Reading a nanobody interface with thiamine S protein

The starting design is a nanobody (VHH) of 121 residues that sits against thiamine S protein from Clostridia using all three CDR loops. The target sequence may represent one domain of the protein.

Target: MPKIELRGFADLYKIFRERNWSYPHRMEVNEGCTLRELLDLIQLDINEVEAILVNGKAQALDYKIRDCDRIALIPPGTPGPYRVLLGLLKTRSSQDN

Starting design: QVQLQESGGGLVQPGGSLRLSCAASGRLSDDYIVSWFRQAPGKEREFVAVASWALDRTFYADSVQGRFTVSRDDAKNTVYLQMNSLKPEDTAVYYCAIIDFSSYGWEPDYWGQGTQVTVSS

Folding the sequences together gives this model.
Amino acid sequence: MPKIELRGFADLYKIFRERNWSYPHRMEVNEGCTLRELLDLIQLDINEVEAILVNGKAQALDYKIRDCDRIALIPPGTPGPYRVLLGLLKTRSSQDN
Amino acid sequence: QVQLQESGGGLVQPGGSLRLSCAASGRLSDDYIVSWFRQAPGKEREFVAVASWALDRTFYADSVQGRFTVSRDDAKNTVYLQMNSLKPEDTAVYYCAIIDFSSYGWEPDYWGQGTQVTVSS
Repeated sequence: MPKIELRGFADLYKIFRERNWSYPHRMEVNEGCTLRELLDLIQLDINEVEAILVNGKAQALDYKIRDCDRIALIPPGTPGPYRVLLGLLKTRSSQDN
Repeated sequence: QVQLQESGGGLVQPGGSLRLSCAASGRLSDDYIVSWFRQAPGKEREFVAVASWALDRTFYADSVQGRFTVSRDDAKNTVYLQMNSLKPEDTAVYYCAIIDFSSYGWEPDYWGQGTQVTVSS
């Protein structure tokens, strides 16, 4: 079974405190588990997450989780500089300026 | 929980270099988001750089891109800001800051007291 590390940024960090999880939270998932299924497993509504990073790269909800994946949950409303840091937004007005 | 102390500021001529240090009172977790800000007299505090080691990503303000570099030394629990090709407009008090999300937001949870950088001939 894949073993993963789970992180939640900003407001999503609250579930780690409420559930008495370590940070990062280490857990196992079934073989073939998708990110969508992970959200269901941890009882997190899809509207509470704007993006999911796997090993620093944004992935779609149908991504199949692999062993040793490092998963970060990003909430809506992330401010501009942190959006660039997270790879959700480019800093330049057109290309990679 | 974490105390931060900046050092390495000083007076330098235009075109010179300085390396600022931000020493933490405890372990610098890869999960921290570490930022540098600066504030010139009579101006608002402005973003300089931000880094996440867990994500292996760094982002710089346009005004410093290509001249400033963030790094760290885990053994010393210290983050660095290497400042090259310094200009008079870089004159400011420089602050390091950490987000560990203990406030459940993007506001820095811990701030250093600042170190003065003056670029003047």

Numbering runs sequentially along each chain and follows no antibody scheme. All structures and binding outcomes here come from computation, with no experimental measurement.

In the binder's CDR1, D31 forms a salt bridge with target R7, while I33 lies against target F9, Y82 and L85. CDR2 covers the helix bearing target P81 to L86 and makes hydrogen bonds to target G56 and R70. CDR3 brings I99 to target Y82 and spreads F101, Y104 and W106 across target F9 and the nearby loops and helices. Each round tests a binder mutation against the incumbent, the best design so far.

What follows from D to H at position 31, in CDR1? Predicted affinity falls sharply, and the variant cannot be placed reliably on the target. D31 pairs with target R7 and rests against target Y23. Histidine is larger and lacks the negative charge, so losing the salt bridge is a plausible cause.

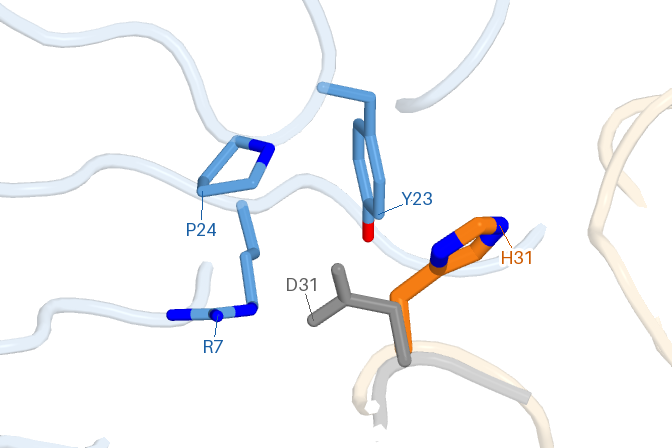
D to H at position 31, overlaid on the earlier pose near target R7, Y23 and P24, with the old side chain gray, the new one orange and target residues blue. Each close-up shows one of several predicted models, with close polar atoms joined by dashes; the discussion ignores those that don't recur across predictions.

How does I to E at position 99, in CDR3, fare? Predicted affinity falls steeply, again with no dependable pose. I99 lies against the ring of target Y82. Glutamate would bring a charge to this hydrophobic contact, probably at a cost in shedding water.

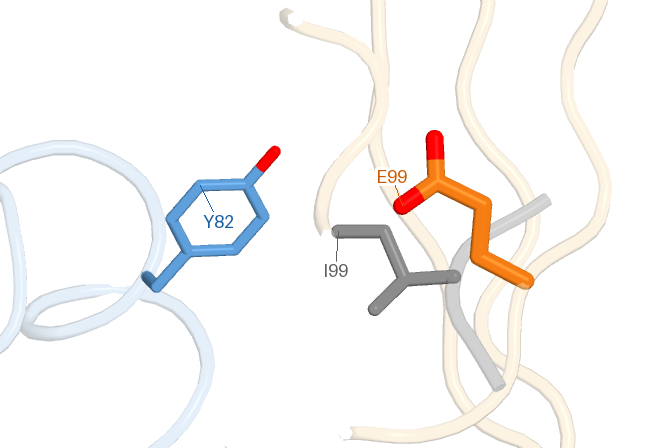
I to E at position 99, overlaid on the earlier pose beside target Y82.

What does T to L at position 58, in CDR2, do? Predicted affinity rises, and this variant becomes the incumbent. Both threonine and leucine only graze target L85, so the contacts do not explain the gain. An effect on the loop's shape is possible.

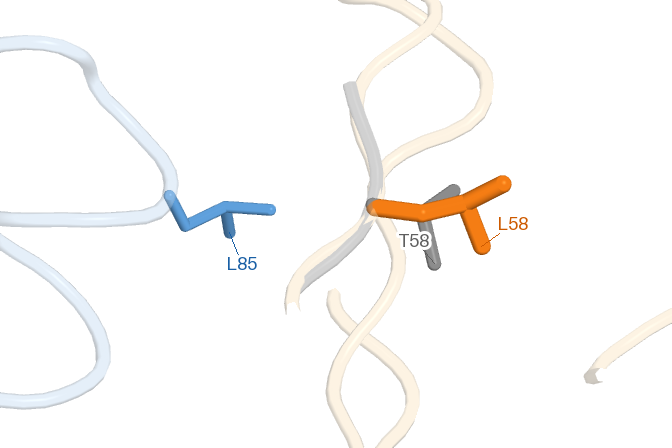
T to L at position 58, with target L85.

What about F to V at position 59, next door? Predicted affinity falls, so F59 stays. The ring spans target P81, V84 and L85, whereas valine reaches only V84 and L85. Binder I33 picks up contact with L85, but this apparently does not make up for leaving the proline uncovered.

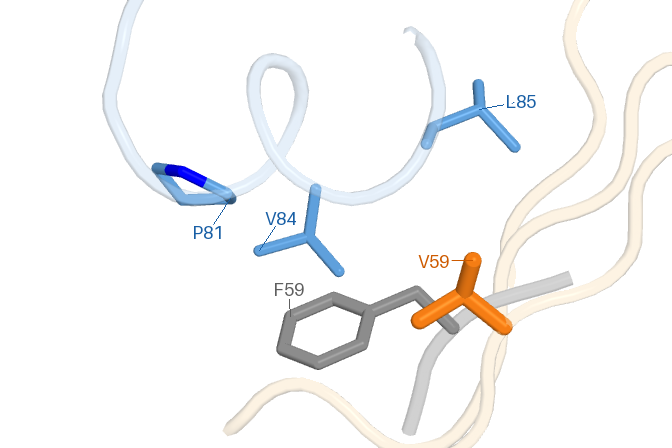
F to V at position 59, with target P81, V84 and L85.

How does the design respond to Y to D at position 104, in CDR3? Predicted affinity falls by a wide margin. Y104 lies along target Y13, K14 and R17, and its backbone hydrogen-bonds to that of target D11. Aspartate gives up these contacts and puts a negative charge near D11. It gains a salt bridge with R17, and binder G105 gains a backbone hydrogen bond to D11, but these seem poor compensation.

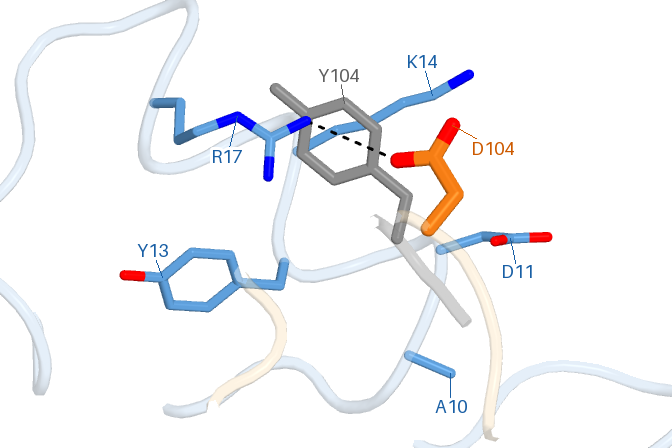
Y to D at position 104, with target D11, Y13, K14 and R17.

And Y to F at position 104? Here too, predicted affinity falls heavily. Phenylalanine still lies along target Y13, K14 and R17, but the backbone hydrogen bond with target D11 disappears. Removing the hydroxyl may shift the loop, though the contacts do not show how.

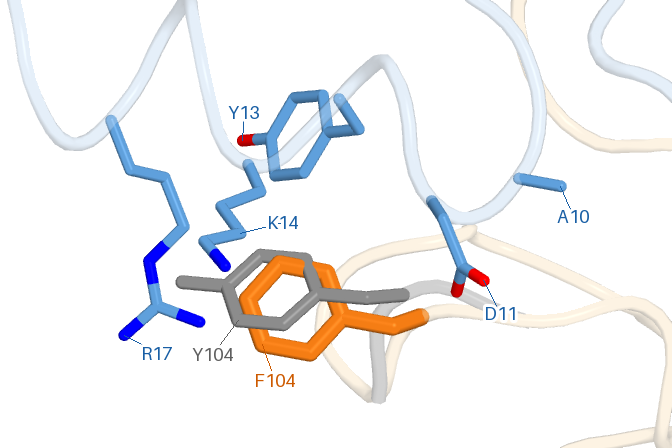
Y to F at position 104, with target D11, Y13, K14 and R17.

What comes of W to Y at position 106, also in CDR3? Predicted affinity falls a long way, and the pose becomes uncertain. W106 touches target F9, A10, T78, P79, Y82 and L86. Tyrosine's smaller ring and polar tip probably suit this broad, mostly hydrophobic pocket less well.

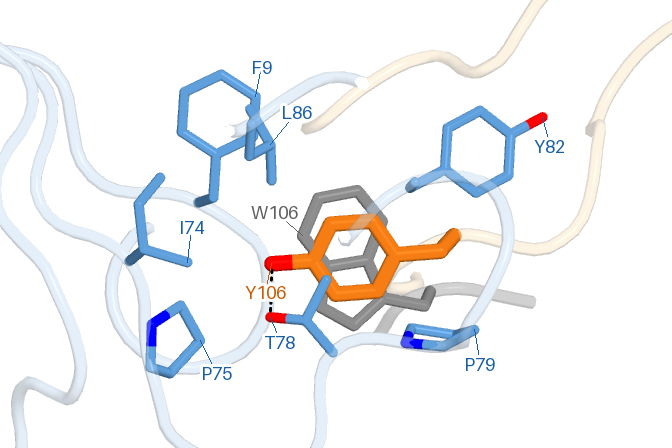
W to Y at position 106, with target F9, T78, P79, Y82 and L86.

What happens with A to Y at position 54, in CDR2? Predicted affinity rises, and Y54 joins L58 in the incumbent. Alanine offers a backbone hydrogen bond to target R70. Tyrosine trades it for contact with target R7, F9, R70 and A72, and a flat ring suits both these nonpolar residues and the long arginine side chains. Nearby, binder S52 gains target L85, L55 exchanges target F9 for L86, and F59 loses L85. Fuller coverage of the target's strands is the likely benefit.

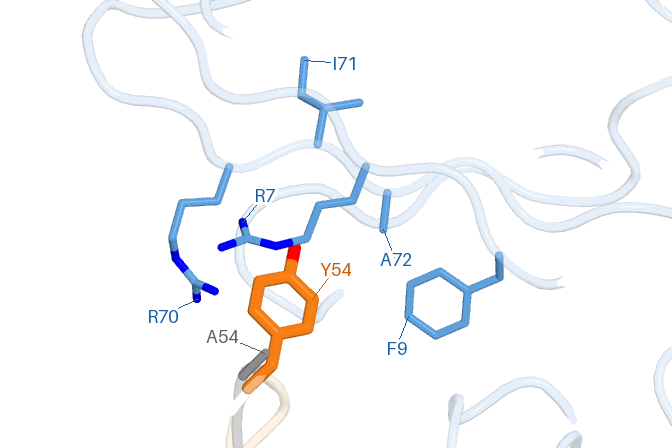
A to Y at position 54, with target R7, F9, R70 and A72.

Where does V to L at position 50, in CDR2, lead? Predicted affinity holds about steady, and the incumbent keeps V50. Leucine retains valine's contacts with target Y82 and L85 and adds P81, while binder F59 regains L85. There seems to be room for the larger side chain, but no clear reward.

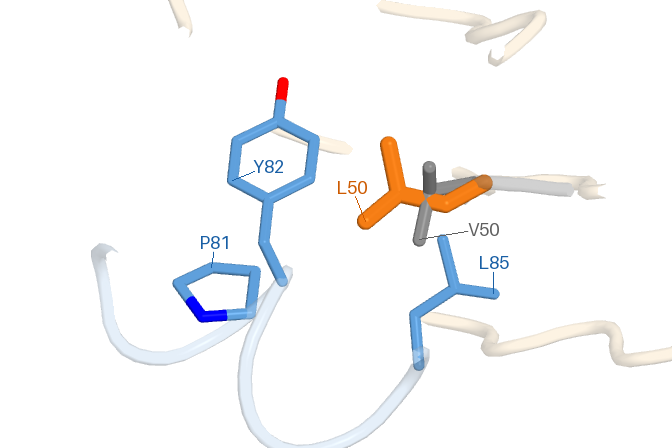
V to L at position 50, with target P81, Y82 and L85.

What is the effect of I to L at position 99? Predicted affinity falls sharply. Leucine still meets target Y82, but contacts change elsewhere. Binder D31 stops resting against target R7 and Y23, and Y54 loses target F9, while S102 gains target Y13 and Y23 and W106 gains target P75. Given the glutamate result as well, isoleucine's particular shape may help seat the surrounding loops.

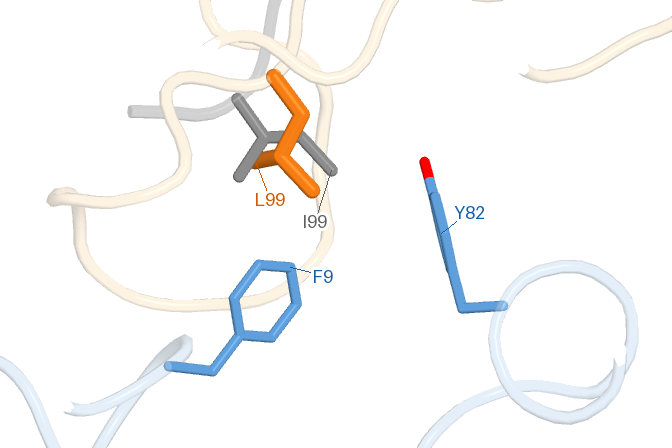
I to L at position 99, with target F9 and Y82.

How does Y to I at position 54 compare? Predicted affinity falls steeply, leaving no trustworthy pose. Isoleucine probably cannot reproduce the ring's reach across target R7, F9, R70 and A72. Since the smaller alanine allows a pose, branching close to the backbone may also be awkward here.

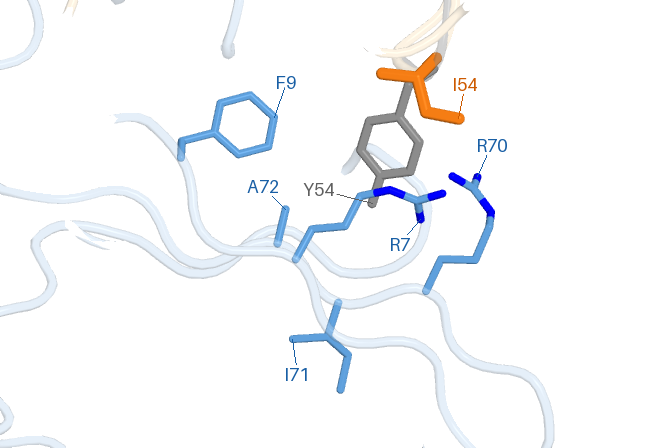
Y to I at position 54, with target R7, F9, R70 and A72.

What does F to K at position 101, in CDR3, bring? A large fall in predicted affinity. F101 nestles against target F9, A10 and Y13, while lysine keeps only Y13 and reaches target Y23 instead. Binder Y104 also loses Y13, although G105 gains a backbone hydrogen bond to target D11. A flexible, charged chain seems a poor substitute for a ring among these aromatic residues.

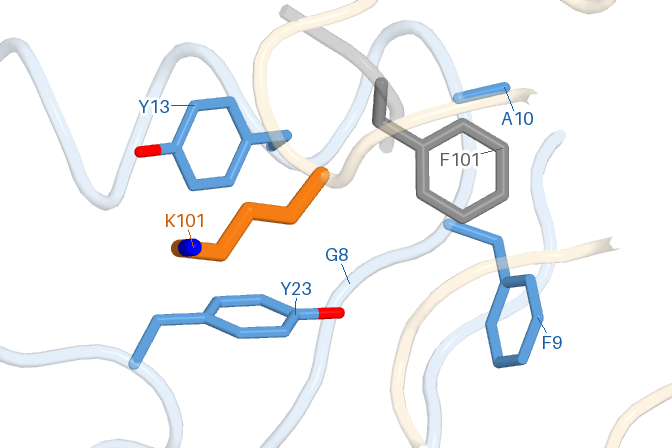
F to K at position 101, with target F9, A10, Y13 and Y23.

How about Y to Q at position 104? Predicted affinity falls, though less than with aspartate or phenylalanine. Glutamine only brushes target D11, K14 and R17, losing the backbone hydrogen bond and the contact with target Y13. Its uncharged polar tip may partly stand in for the hydroxyl, but the contacts do not establish this.

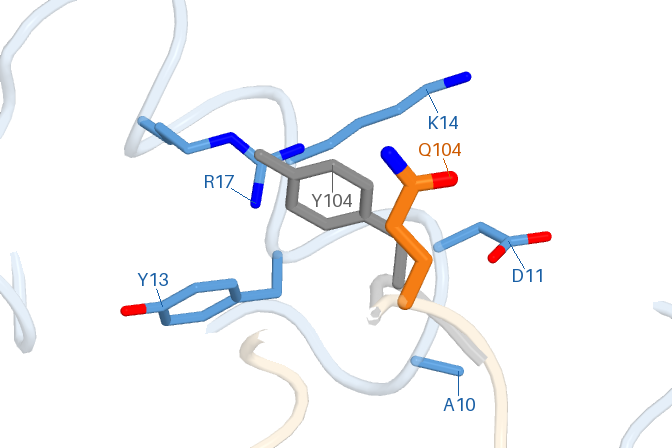
Y to Q at position 104, with target D11, Y13, K14 and R17.

What results from Y to I at position 104? Predicted affinity falls heavily. Isoleucine retains just a glancing contact with target D11, losing the hydrogen bond and the fit along target Y13, K14 and R17. Binder S102 gains Y13, but F101 loses target A10. Together with phenylalanine, this suggests that hydrophobic bulk alone is not enough here.

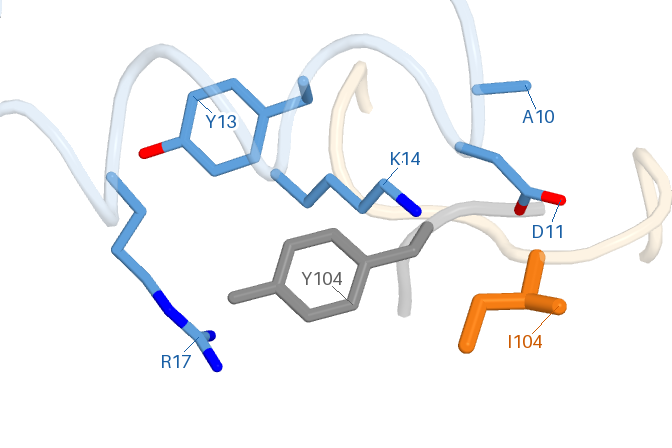
Y to I at position 104, with target D11, Y13, K14 and R17.

What does the model make of D to S at position 31? Predicted affinity falls a long way, and the binder's placement is doubtful. In the incumbent, D31 touches target R7 and Y23 and forms the salt bridge with R7. Small serine fares much like bulky histidine, which points to the missing negative charge as the shared problem.

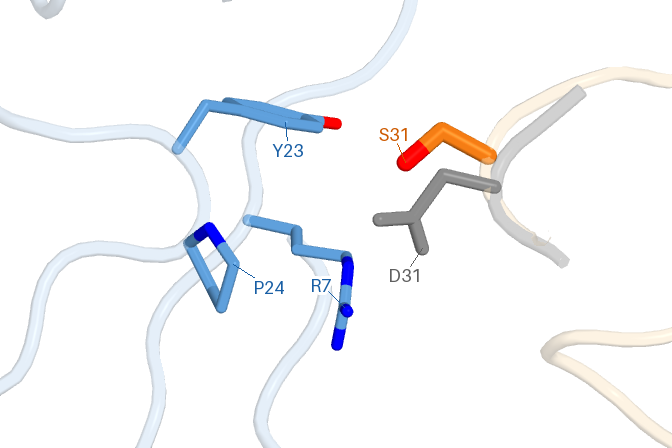
D to S at position 31, with target R7, Y23 and P24.

How does F to L at position 101 turn out? Predicted affinity falls sharply. Leucine keeps target F9 but loses A10 and Y13, making a backbone hydrogen bond to target Y23 instead. Binder S102 gains Y23, and G105 replaces Y104 in hydrogen bonding to target D11. Binder D31 loses its snug fit against target R7, and I33 loses F9. As with lysine, removing the ring appears to unsettle the neighboring contacts.

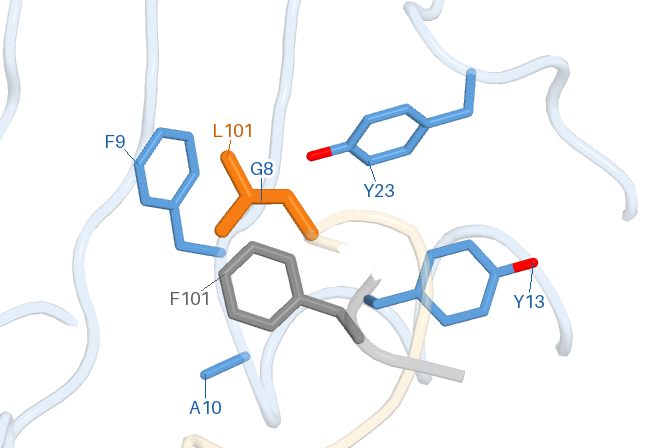
F to L at position 101, with target F9, A10, Y13 and Y23.

What follows from G to H at position 105, in CDR3? Predicted affinity falls by a wide margin. Glycine skims target A10 and D11, and histidine skims only A10. Meanwhile, binder F101 loses A10 and D31 fits less closely against target R7. The loop may need glycine's small size or backbone freedom.

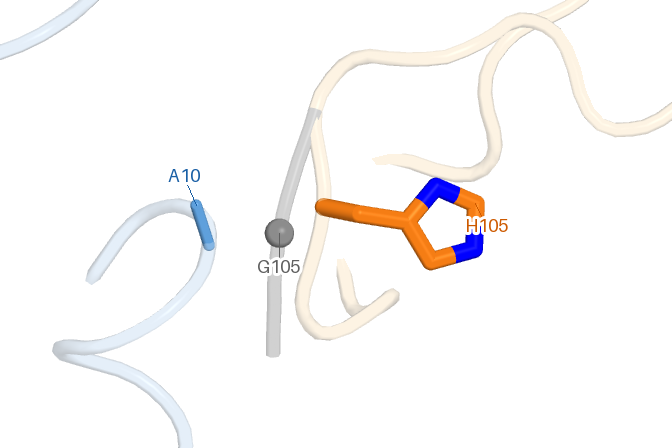
G to H at position 105, with target A10.

The best design overall carries T to L at position 58 and A to Y at position 54. Its predicted affinity is far above that of the starting design, and its interface is modelled with confidence.

Final design: QVQLQESGGGLVQPGGSLRLSCAASGRLSDDYIVSWFRQAPGKEREFVAVASWYLDRLFYADSVQGRFTVSRDDAKNTVYLQMNSLKPEDTAVYYCAIIDFSSYGWEPDYWGQGTQVTVSS

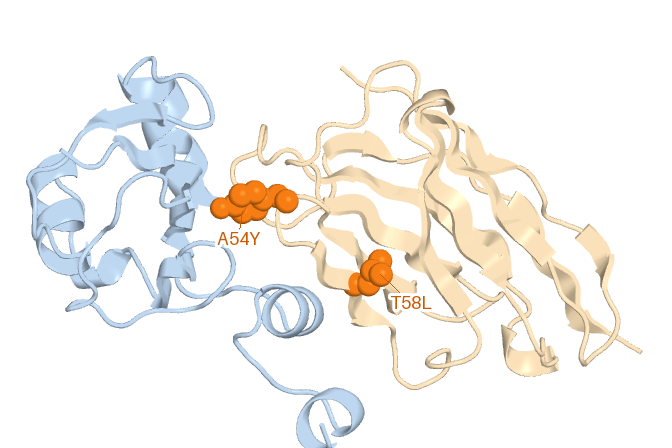
The whole final complex, with the target pale blue, the binder pale orange and the side chains that differ from the start as orange spheres.

Against this target, the predictions favor aromatic side chains around F9: binder Y54 across target R7, R70 and A72, F101 beside target A10 and Y13, and W106 reaching toward target P79 and Y82. They also favor a negative charge at binder position 31 facing target R7, and tyrosine at 104 along target Y13, K14 and R17, with its backbone bonded to target D11. The target helix from P81 to L86 is best served by hydrophobic cover, with isoleucine at binder position 99, phenylalanine at 59 and either valine or leucine at 50. Leucine is preferred at 58 despite its slight contact, as is glycine at 105.

The predictions argue against removing the charge at 31, adding charge at 99, 101 or 104, shrinking the aromatic side chains or enlarging position 105. Even mild substitutions need caution: leucine at 99 and phenylalanine at 104 both keep their side-chain partners, yet predicted affinity falls sharply.